# Fitting a minibinder to a BrnT family toxin

The surface covered on this target, a BrnT family toxin from Archaeoglobales, combined an exposed strand edge, a helical face bearing alanines, larger hydrophobic residues and glutamates, and a nearby loop. The 86-residue starting binder laid two helices across the face and paired a short strand with the edge.

Target sequence: MRLVVKHHIAMKIAKKHGVAVAEVFEVLEGDFLYMRVKGNRYRIIGKTLGGRFLTIFVDKKGQIYELVTARDSTDSEKRLYKKKMEG

Starting binder sequence: QEEKEILKKLAKKELQKLLKMLDKVVKEAKKAAKRGSASKGSAKKASKKIAKKIRRILIVLFANLIILLFLERDDEEFYFDVFKNQ

Here is the predicted structure of the unmutated complex.
Amino acid sequence: MRLVVKHHIAMKIAKKHGVAVAEVFEVLEGDFLYMRVKGNRYRIIGKTLGGRFLTIFVDKKGQIYELVTARDSTDSEKRLYKKKMEG
Amino acid sequence: QEEKEILKKLAKKELQKLLKMLDKVVKEAKKAAKRGSASKGSAKKASKKIAKKIRRILIVLFANLIILLFLERDDEEFYFDVFKNQ
Repeated sequence: MRLVVKHHIAMKIAKKHGVAVAEVFEVLEGDFLYMRVKGNRYRIIGKTLGGRFLTIFVDKKGQIYELVTARDSTDSEKRLYKKKMEG
Repeated sequence: QEEKEILKKLAKKELQKLLKMLDKVVKEAKKAAKRGSASKGSAKKASKKIAKKIRRILIVLFANLIILLFLERDDEEFYFDVFKNQ
């Protein structure tokens, strides 16, 4: 999959959530949960290389995904990841 | 302009973390090489696992350097190819 990150989205996640675009890529390079939320929007839950749990939202536009937002995962999202990925 | 400095600071912090991780894995590889004369089968499997880990860190490190370059040049957008979970 190809991910597009617009500058204003990179700024939003940095300012609102303290998330670097690099951390989004770290999650996507690892093992992550991937689920459809609504329409063309997907939720991704994973860990950075440093162990930070992120929840990432993307919109699928054909063969390209566009970053919508990224934030720290909630406790329930962390539990879901651990249940599915770590057993 | 202040916003760009925030993005650069976060990207640099993440880069420093990745360099530290790479240094740790390289030191592990050097230790394994010093001890790896005994069992060739086991040493080969461990070396392959270490090589995969290094490759993943380098890919992520390279992507982080590209991000820093794009932030310096005021590009409106950038993209990455990720081939997992299709």

All structures and binding effects here were predicted by a model, and experiments might show otherwise. Edits always refer to the binder, and each candidate was built on and compared with the reference, meaning the best design so far.

## 1. L10S

Leu10, in the binder's first helix, rested on target Ala14 and Ala20. With serine there, predicted binding was weaker, and the starting design remained the reference. No reliable pose emerged, so the reason was uncertain, but serine may have been too short to cover the alanines.

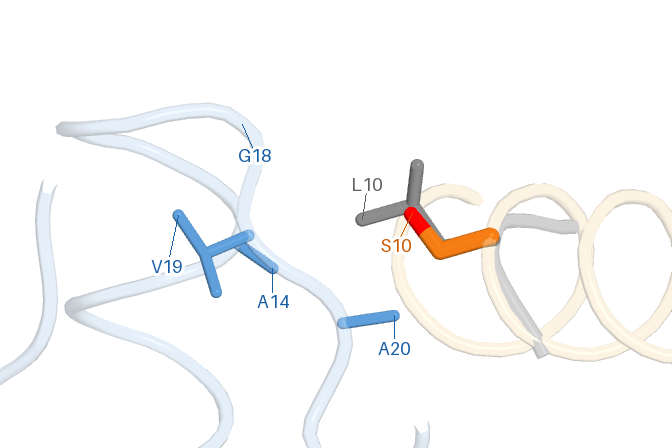
L10S is shown with the old side chain in gray, the new one in orange, and target Ala14, Gly18, Val19 and Ala20 in blue. Dashes in these pictures mark polar contacts in a single prediction; the description keeps to bonds found in a majority of the models.

## 2. E14A/R56W/V82A

Binder Glu14 lay against target Ala22, Glu23 and Glu26, and Arg56 against target Leu49. Binder Val82 touched target Leu28 and made a backbone hydrogen bond to Met1. The predicted effect was negative. The binder could not be placed with confidence, leaving no contacts from which to identify the costly edit.

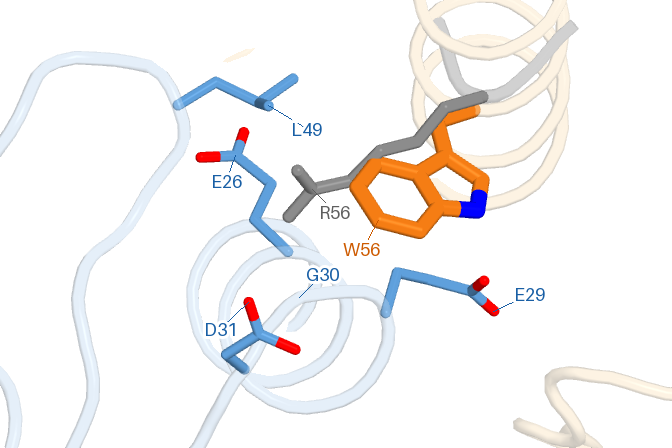
R56W is shown with target Glu26, Glu29, Gly30, Asp31 and Leu49.

## 3. I6F/K53R

Binder Ile6 only grazed target Ala14, while Lys53, in the second helix, had no consistent partner. Predicted binding was essentially unchanged. Phe6 spread over target Met11, Ala14 and Lys15, and Arg53 brushed target Leu49, a reminder that extra contact need not bring a benefit.

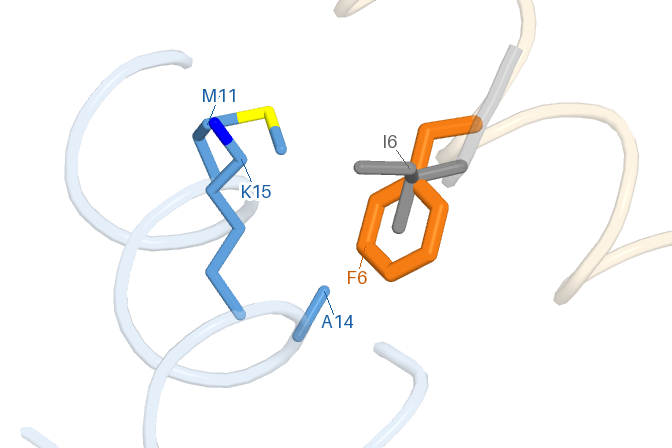
I6F is shown beside target Met11, Ala14 and Lys15.

## 4. I6F

Here Ile6, at the fringe of target Ala14, was replaced alone. The predicted effect was neutral. The ring reached target Ala14 and Lys15, so this edge appeared to have room for an aromatic side chain without rewarding it.

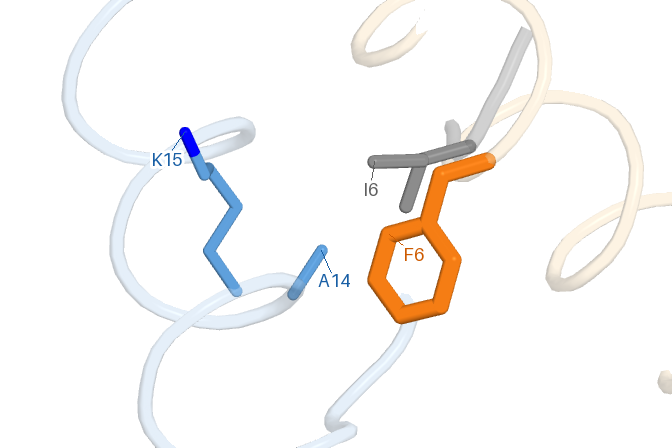
I6F appears with target Ala14 and Lys15.

## 5. R56K/F78W

Binder Arg56 touched target Leu49, while Phe78, on the strand, contacted target Val5 and Val21. Predicted binding stayed about the same. Lys56 lay against target Glu29, and Trp78 kept the backbone bond to target Val5 while trading Val21 for His7 and Ala10. Preserving a positive charge and an aromatic ring may explain the tolerance.

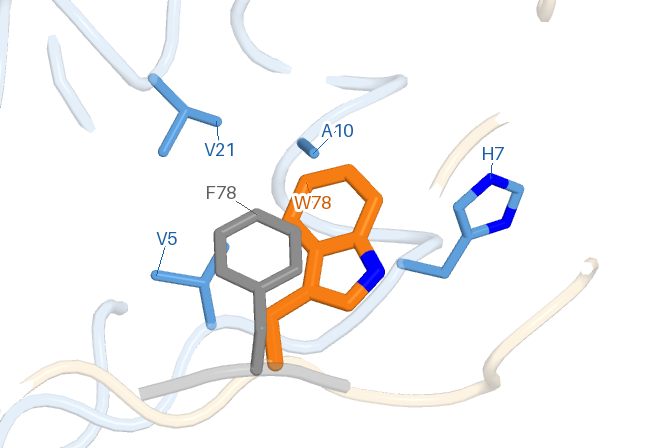
F78W is shown among target Val5, His7, Ala10 and Val21.

## 6. K53R

This edit exchanged one positive side chain for another at Lys53, which had no lasting target contact. It made no appreciable difference to predicted binding. Arginine found no steady partner either, and the starting design was still the reference.

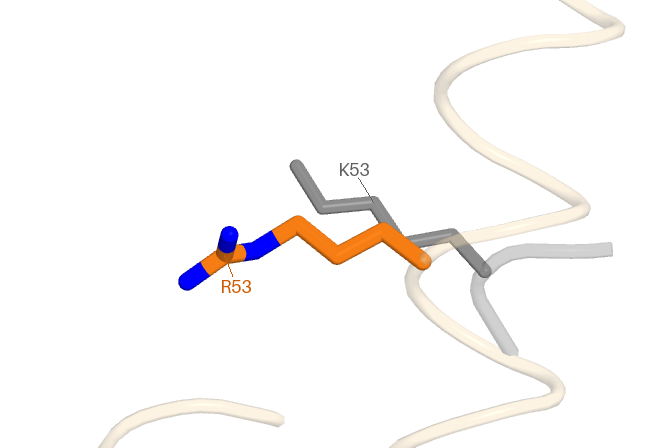
K53R is shown with no target residue near enough to draw.

## 7. I6F/L10Q/I67Y

Binder Ile6 skimmed target Ala14, Leu10 covered target Ala14 and Ala20, and Ile67 sat on target Val21 and Ala22. Predicted binding became much stronger, and this candidate became the reference.

Phe6 now covered target Met11 and Ala14, Gln10 retained target Ala20, and Tyr67 rested on target Val21. Elsewhere, binder Glu14 stopped pressing against target Glu23 and Glu26, though it stayed nearby, and Arg56 gained a hydrogen bond to the backbone of target Lys47. A small repositioning may have eased repulsion between the glutamates. Since I6F alone had been neutral, the gain presumably needed L10Q, I67Y or some combination of the edits.

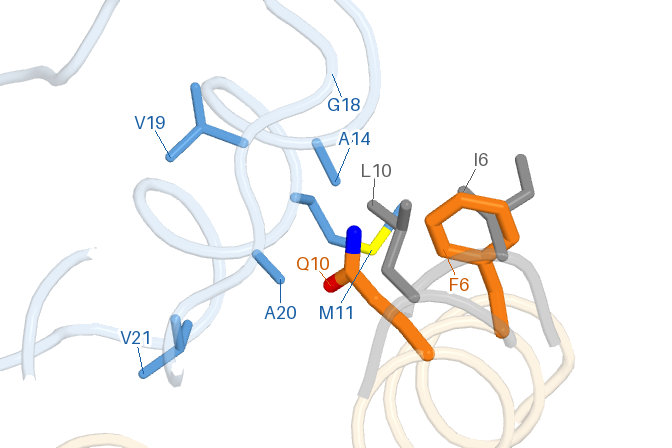
L10Q and I6F are shown with target Met11, Ala14, Ala20, Val21 and their neighbors.

## 8. R35A

Arg35, in the binder's first helix, made no regular contact with the target. Predicted binding held level with the new reference. Alanine made none either, consistent with a position outside the interface.

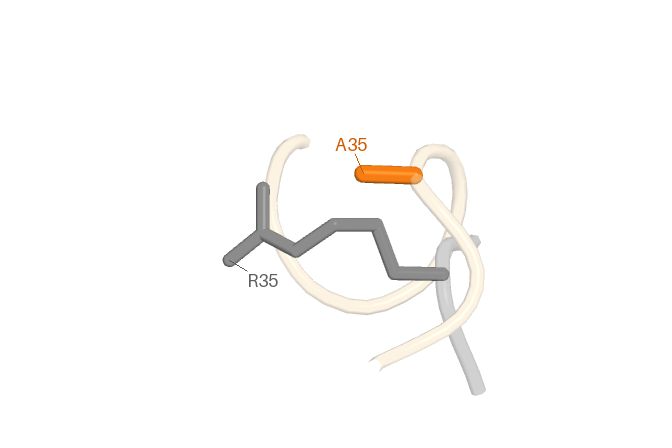
R35A is shown with the old binder overlaid on the new pose and no target residue close enough to draw.

## 9. N64R/E77A

Binder Asn64 lightly touched target Ala22 and Phe25, and Glu77 lay across target Val4 and Lys6. The predicted effect was strongly negative, and no trustworthy pose was found. Arginine may have crowded the target helix, or alanine may have removed useful packing and a favorable charge beside target Lys6. The two possibilities could not be separated.

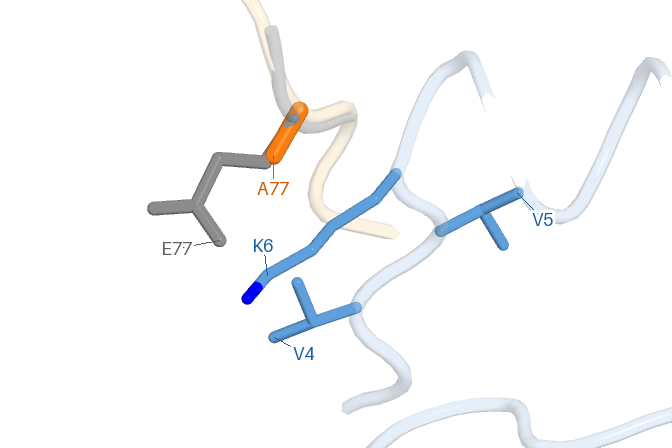
E77A is shown beside target Val4, Val5 and Lys6.

## 10. K53R/I57T

Binder Lys53 lacked a stable partner, whereas Ile57 touched target Leu49. Predicted binding was comparable to that of the reference. Thr57 kept that contact, and Arg53 formed a hydrogen bond to the same leucine's backbone. Such a bond may add little when it merely replaces one to water.

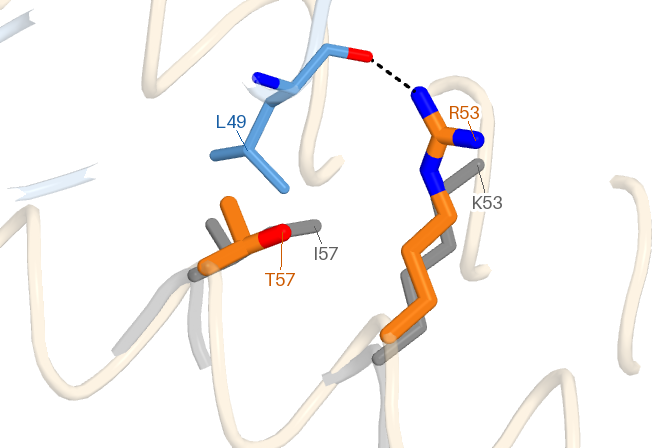
I57T and K53R appear with target Leu49.

## 11. R56A/E76Y

Binder Arg56 hydrogen-bonded to the backbones of target Glu26 and Lys47 and lay against Glu29, Gly30 and Leu49. Binder Glu76 shared a backbone bond with target His7. Together the edits weakened predicted binding.

Both new residues made only glancing contacts, and those hydrogen bonds disappeared, as did bonds from binder Phe83 and Lys84 to target Glu29. A new salt bridge from binder Lys52 to target Asp31 was among the gains that apparently failed to compensate. Either edit could have been responsible.

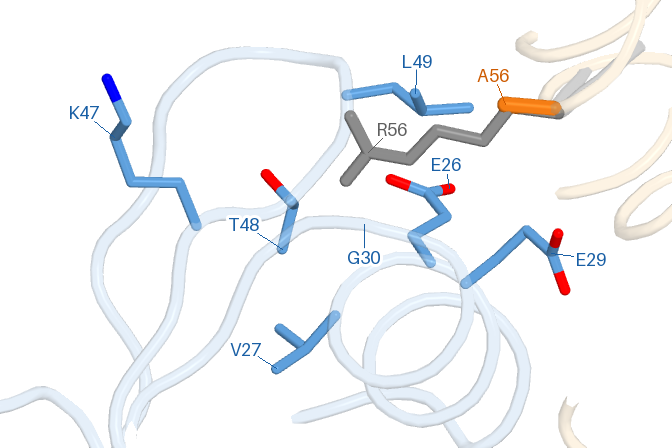
R56A is shown with target residues including Glu26, Glu29, Gly30, Lys47 and Leu49.

## 12. E14I/M21V/Y67F

Binder Glu14 contacted target Ala20 and Ala22, Met21 reached target Leu49, and Tyr67 touched target Val21. Predicted binding came out weaker. Ile14 and Phe67 kept the same partners, but Val21 lost its contact. That shorter reach or the missing tyrosine hydroxyl might have mattered, and removing a negative charge near the target's glutamates did not rescue the combination.

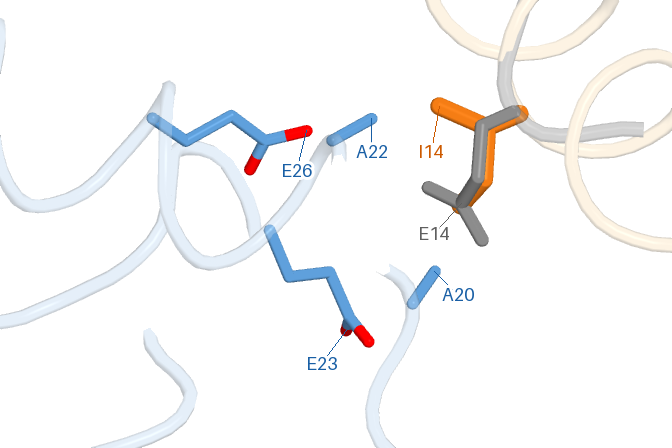
E14I is shown with target Ala20, Ala22, Glu23 and Glu26.

## 13. K4T/K84R

Binder Lys4 just reached target His7. Lys84 lay on target Glu29 and Gly30, with a backbone hydrogen bond to Glu29 and a salt bridge to Asp31. The predicted effect was negligible. Thr4 gained a hydrogen bond to target His7, while Arg84 kept the salt bridge but lost the backbone bond, possibly an even trade.

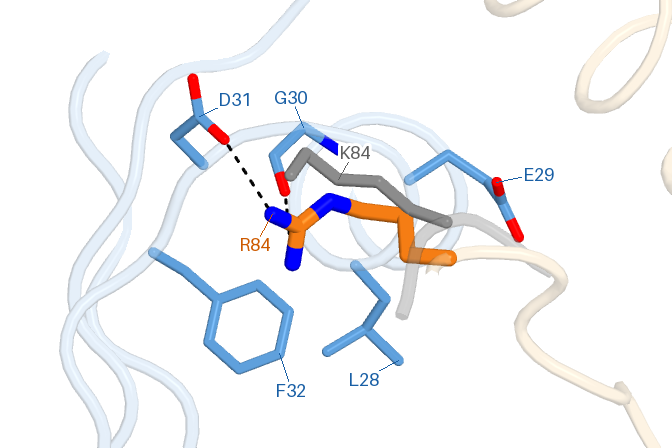
K84R is shown along the target stretch from Leu28 to Phe32.

## 14. E14Y/Y79F/F80Q

Binder Glu14 sat on target Ala20 and Ala22, and Tyr79 on target Arg2 and Val4. Binder Phe80 covered target Phe25, Leu28 and Glu29 while pairing with the backbone of Leu3. Predicted binding was far weaker.

Tyr14 gained a hydrogen bond to target Glu26, and Phe79 kept its partners. Gln80 preserved the backbone pairing but packed only against target Phe25. Putting a polar amide on this hydrophobic patch was a plausible cause, although F80Q was not tested alone.

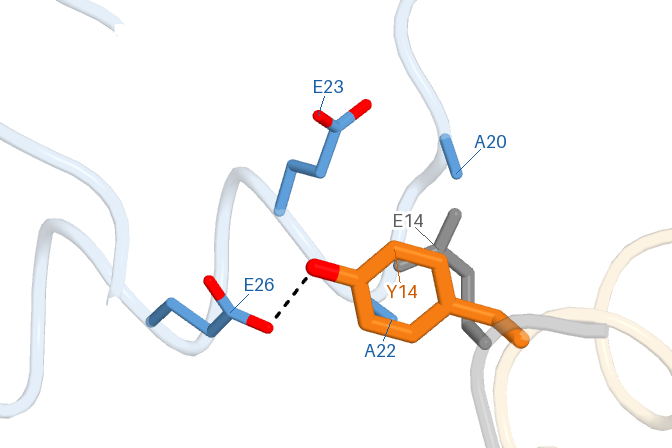
E14Y appears beside target Ala20, Ala22, Glu23 and Glu26.

## 15. Y67N/F80W

Binder Tyr67 rested on target Val21, and Phe80 on target Phe25, Leu28 and Glu29. These edits had a large negative predicted effect. Asn67 touched target Phe25 instead, while Trp80 only skimmed target Arg2 and Leu3 and lost the backbone bond to Leu3. Tryptophan may have been too bulky to let the strand sit properly, though losing the ring at position 67 could also have contributed.

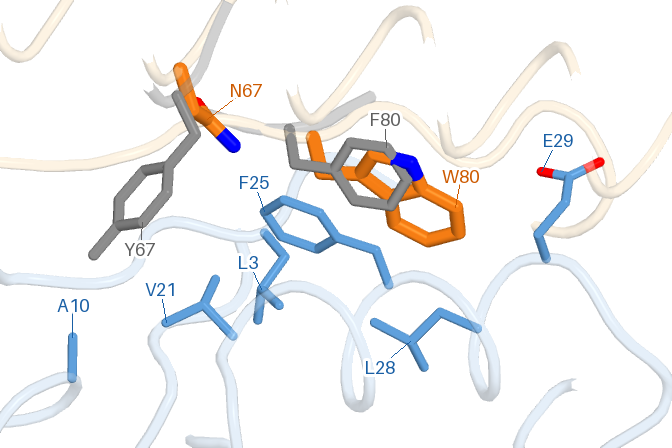
F80W and Y67N are shown with target Leu3, Ala10, Val21, Phe25, Leu28 and Glu29.

## 16. I57T

Binder Ile57, which leaned on target Leu49, was now edited alone. Predicted binding hardly moved. Threonine, branched like isoleucine, maintained the contact, suggesting that a fully hydrophobic side chain was unnecessary here.

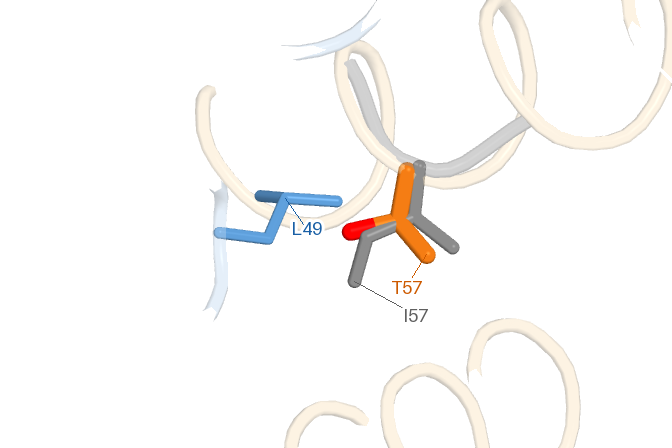
I57T is shown next to target Leu49.

## 17. K53R

Lys53, still without a steady target contact, was replaced alone in the design from candidate 7. The predicted effect was neutral, so that design remained the reference. Arg53 grazed target Leu49 and binder Lys52 formed a salt bridge with target Asp31, contacts perhaps too peripheral to matter.

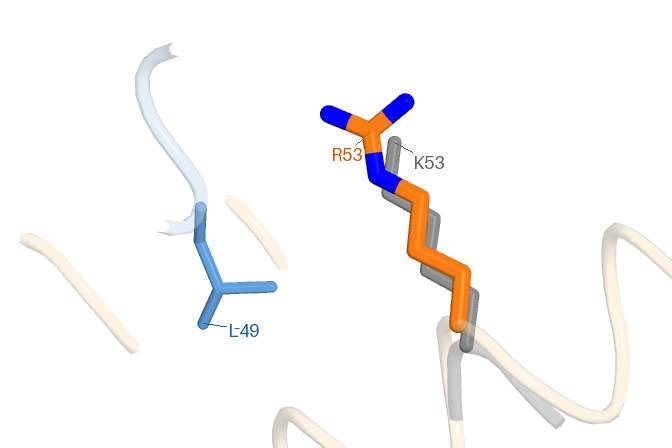
K53R appears near target Leu49.

## 18. N64T

Asn64, in the binder's second helix, made faint contact with target Ala22 and Phe25. Threonine strengthened predicted binding and was carried into the new reference. It touched the same residues just as lightly, while binder Phe80 gained packing against target Leu3. The local contacts did not explain the gain, though a compact, less polar side chain may have suited these nonpolar neighbors.

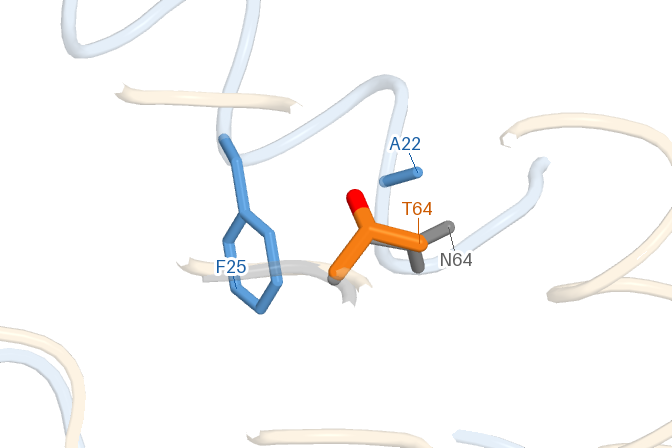
N64T is shown with target Ala22 and Phe25.

## 19. A46E/A63L

Binder Ala46 had no persistent target contact, and Ala63 touched target Phe25. The predicted effect was positive, and both edits were kept. Glu46 also found no partner, while Leu63 stayed on target Phe25. Along the strand, binder Tyr79 exchanged target Arg2 for Ile64. Leucine may have covered the Phe25 ring more fully, but its contribution was not separated from that of A46E.

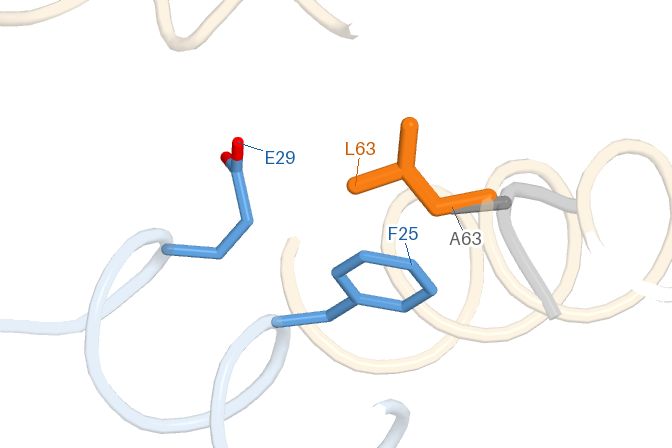
A63L is shown with target Phe25 and Glu29.

## The resulting design

Candidate 19 was the best overall, carrying I6F/L10Q/A46E/A63L/N64T/I67Y. Its predicted binding was much stronger than that of the starting design, and its interface was modelled with confidence.

Final binder sequence: QEEKEFLKKQAKKELQKLLKMLDKVVKEAKKAAKRGSASKGSAKKESKKIAKKIRRILIVLFLTLIYLLFLERDDEEFYFDVFKNQ

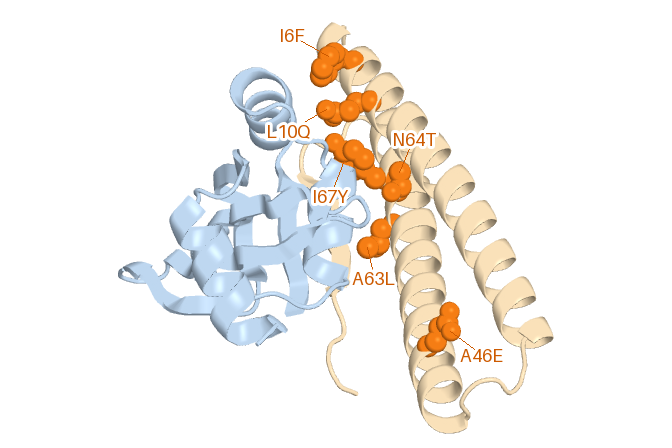
The whole final complex is shown with the target in pale blue, the binder in pale orange, and side chains that differ from the start as orange spheres.

## What this target wanted from a binder

The predictions favored a binder strand paired with the backbone of target Met1, Leu3, Val5 and His7, together with hydrophobic cover over Val21, Phe25 and Leu28. Binder Val60, Leu63, Tyr67, Phe78 and Phe80 all converged on target Phe25. Position 78 tolerated tryptophan, whereas candidates with glutamine or tryptophan at 80 fared much worse, albeit alongside other edits. At position 64, compact threonine gave the only gain traced to a single edit, and arginine appeared in a strongly disfavored pair.

On the binder's first helix, the favored combination placed Phe6 over target Met11 and Ala14, with Gln10 long enough to reach target Ala20. On the second, a long, positive side chain at 56 appeared to suit the target backbone around Glu26 and Lys47. Edits at binder positions 4, 35, 53, 57 and 84 offered little.

The predictions argued against serine at 10 and, less directly, against bulk at 64, removing the charge at 56 or replacing Phe80. Overall, they favored preserving the strand pairing and fitting the hydrophobic patch beside it over adding hydrogen bonds at the rim.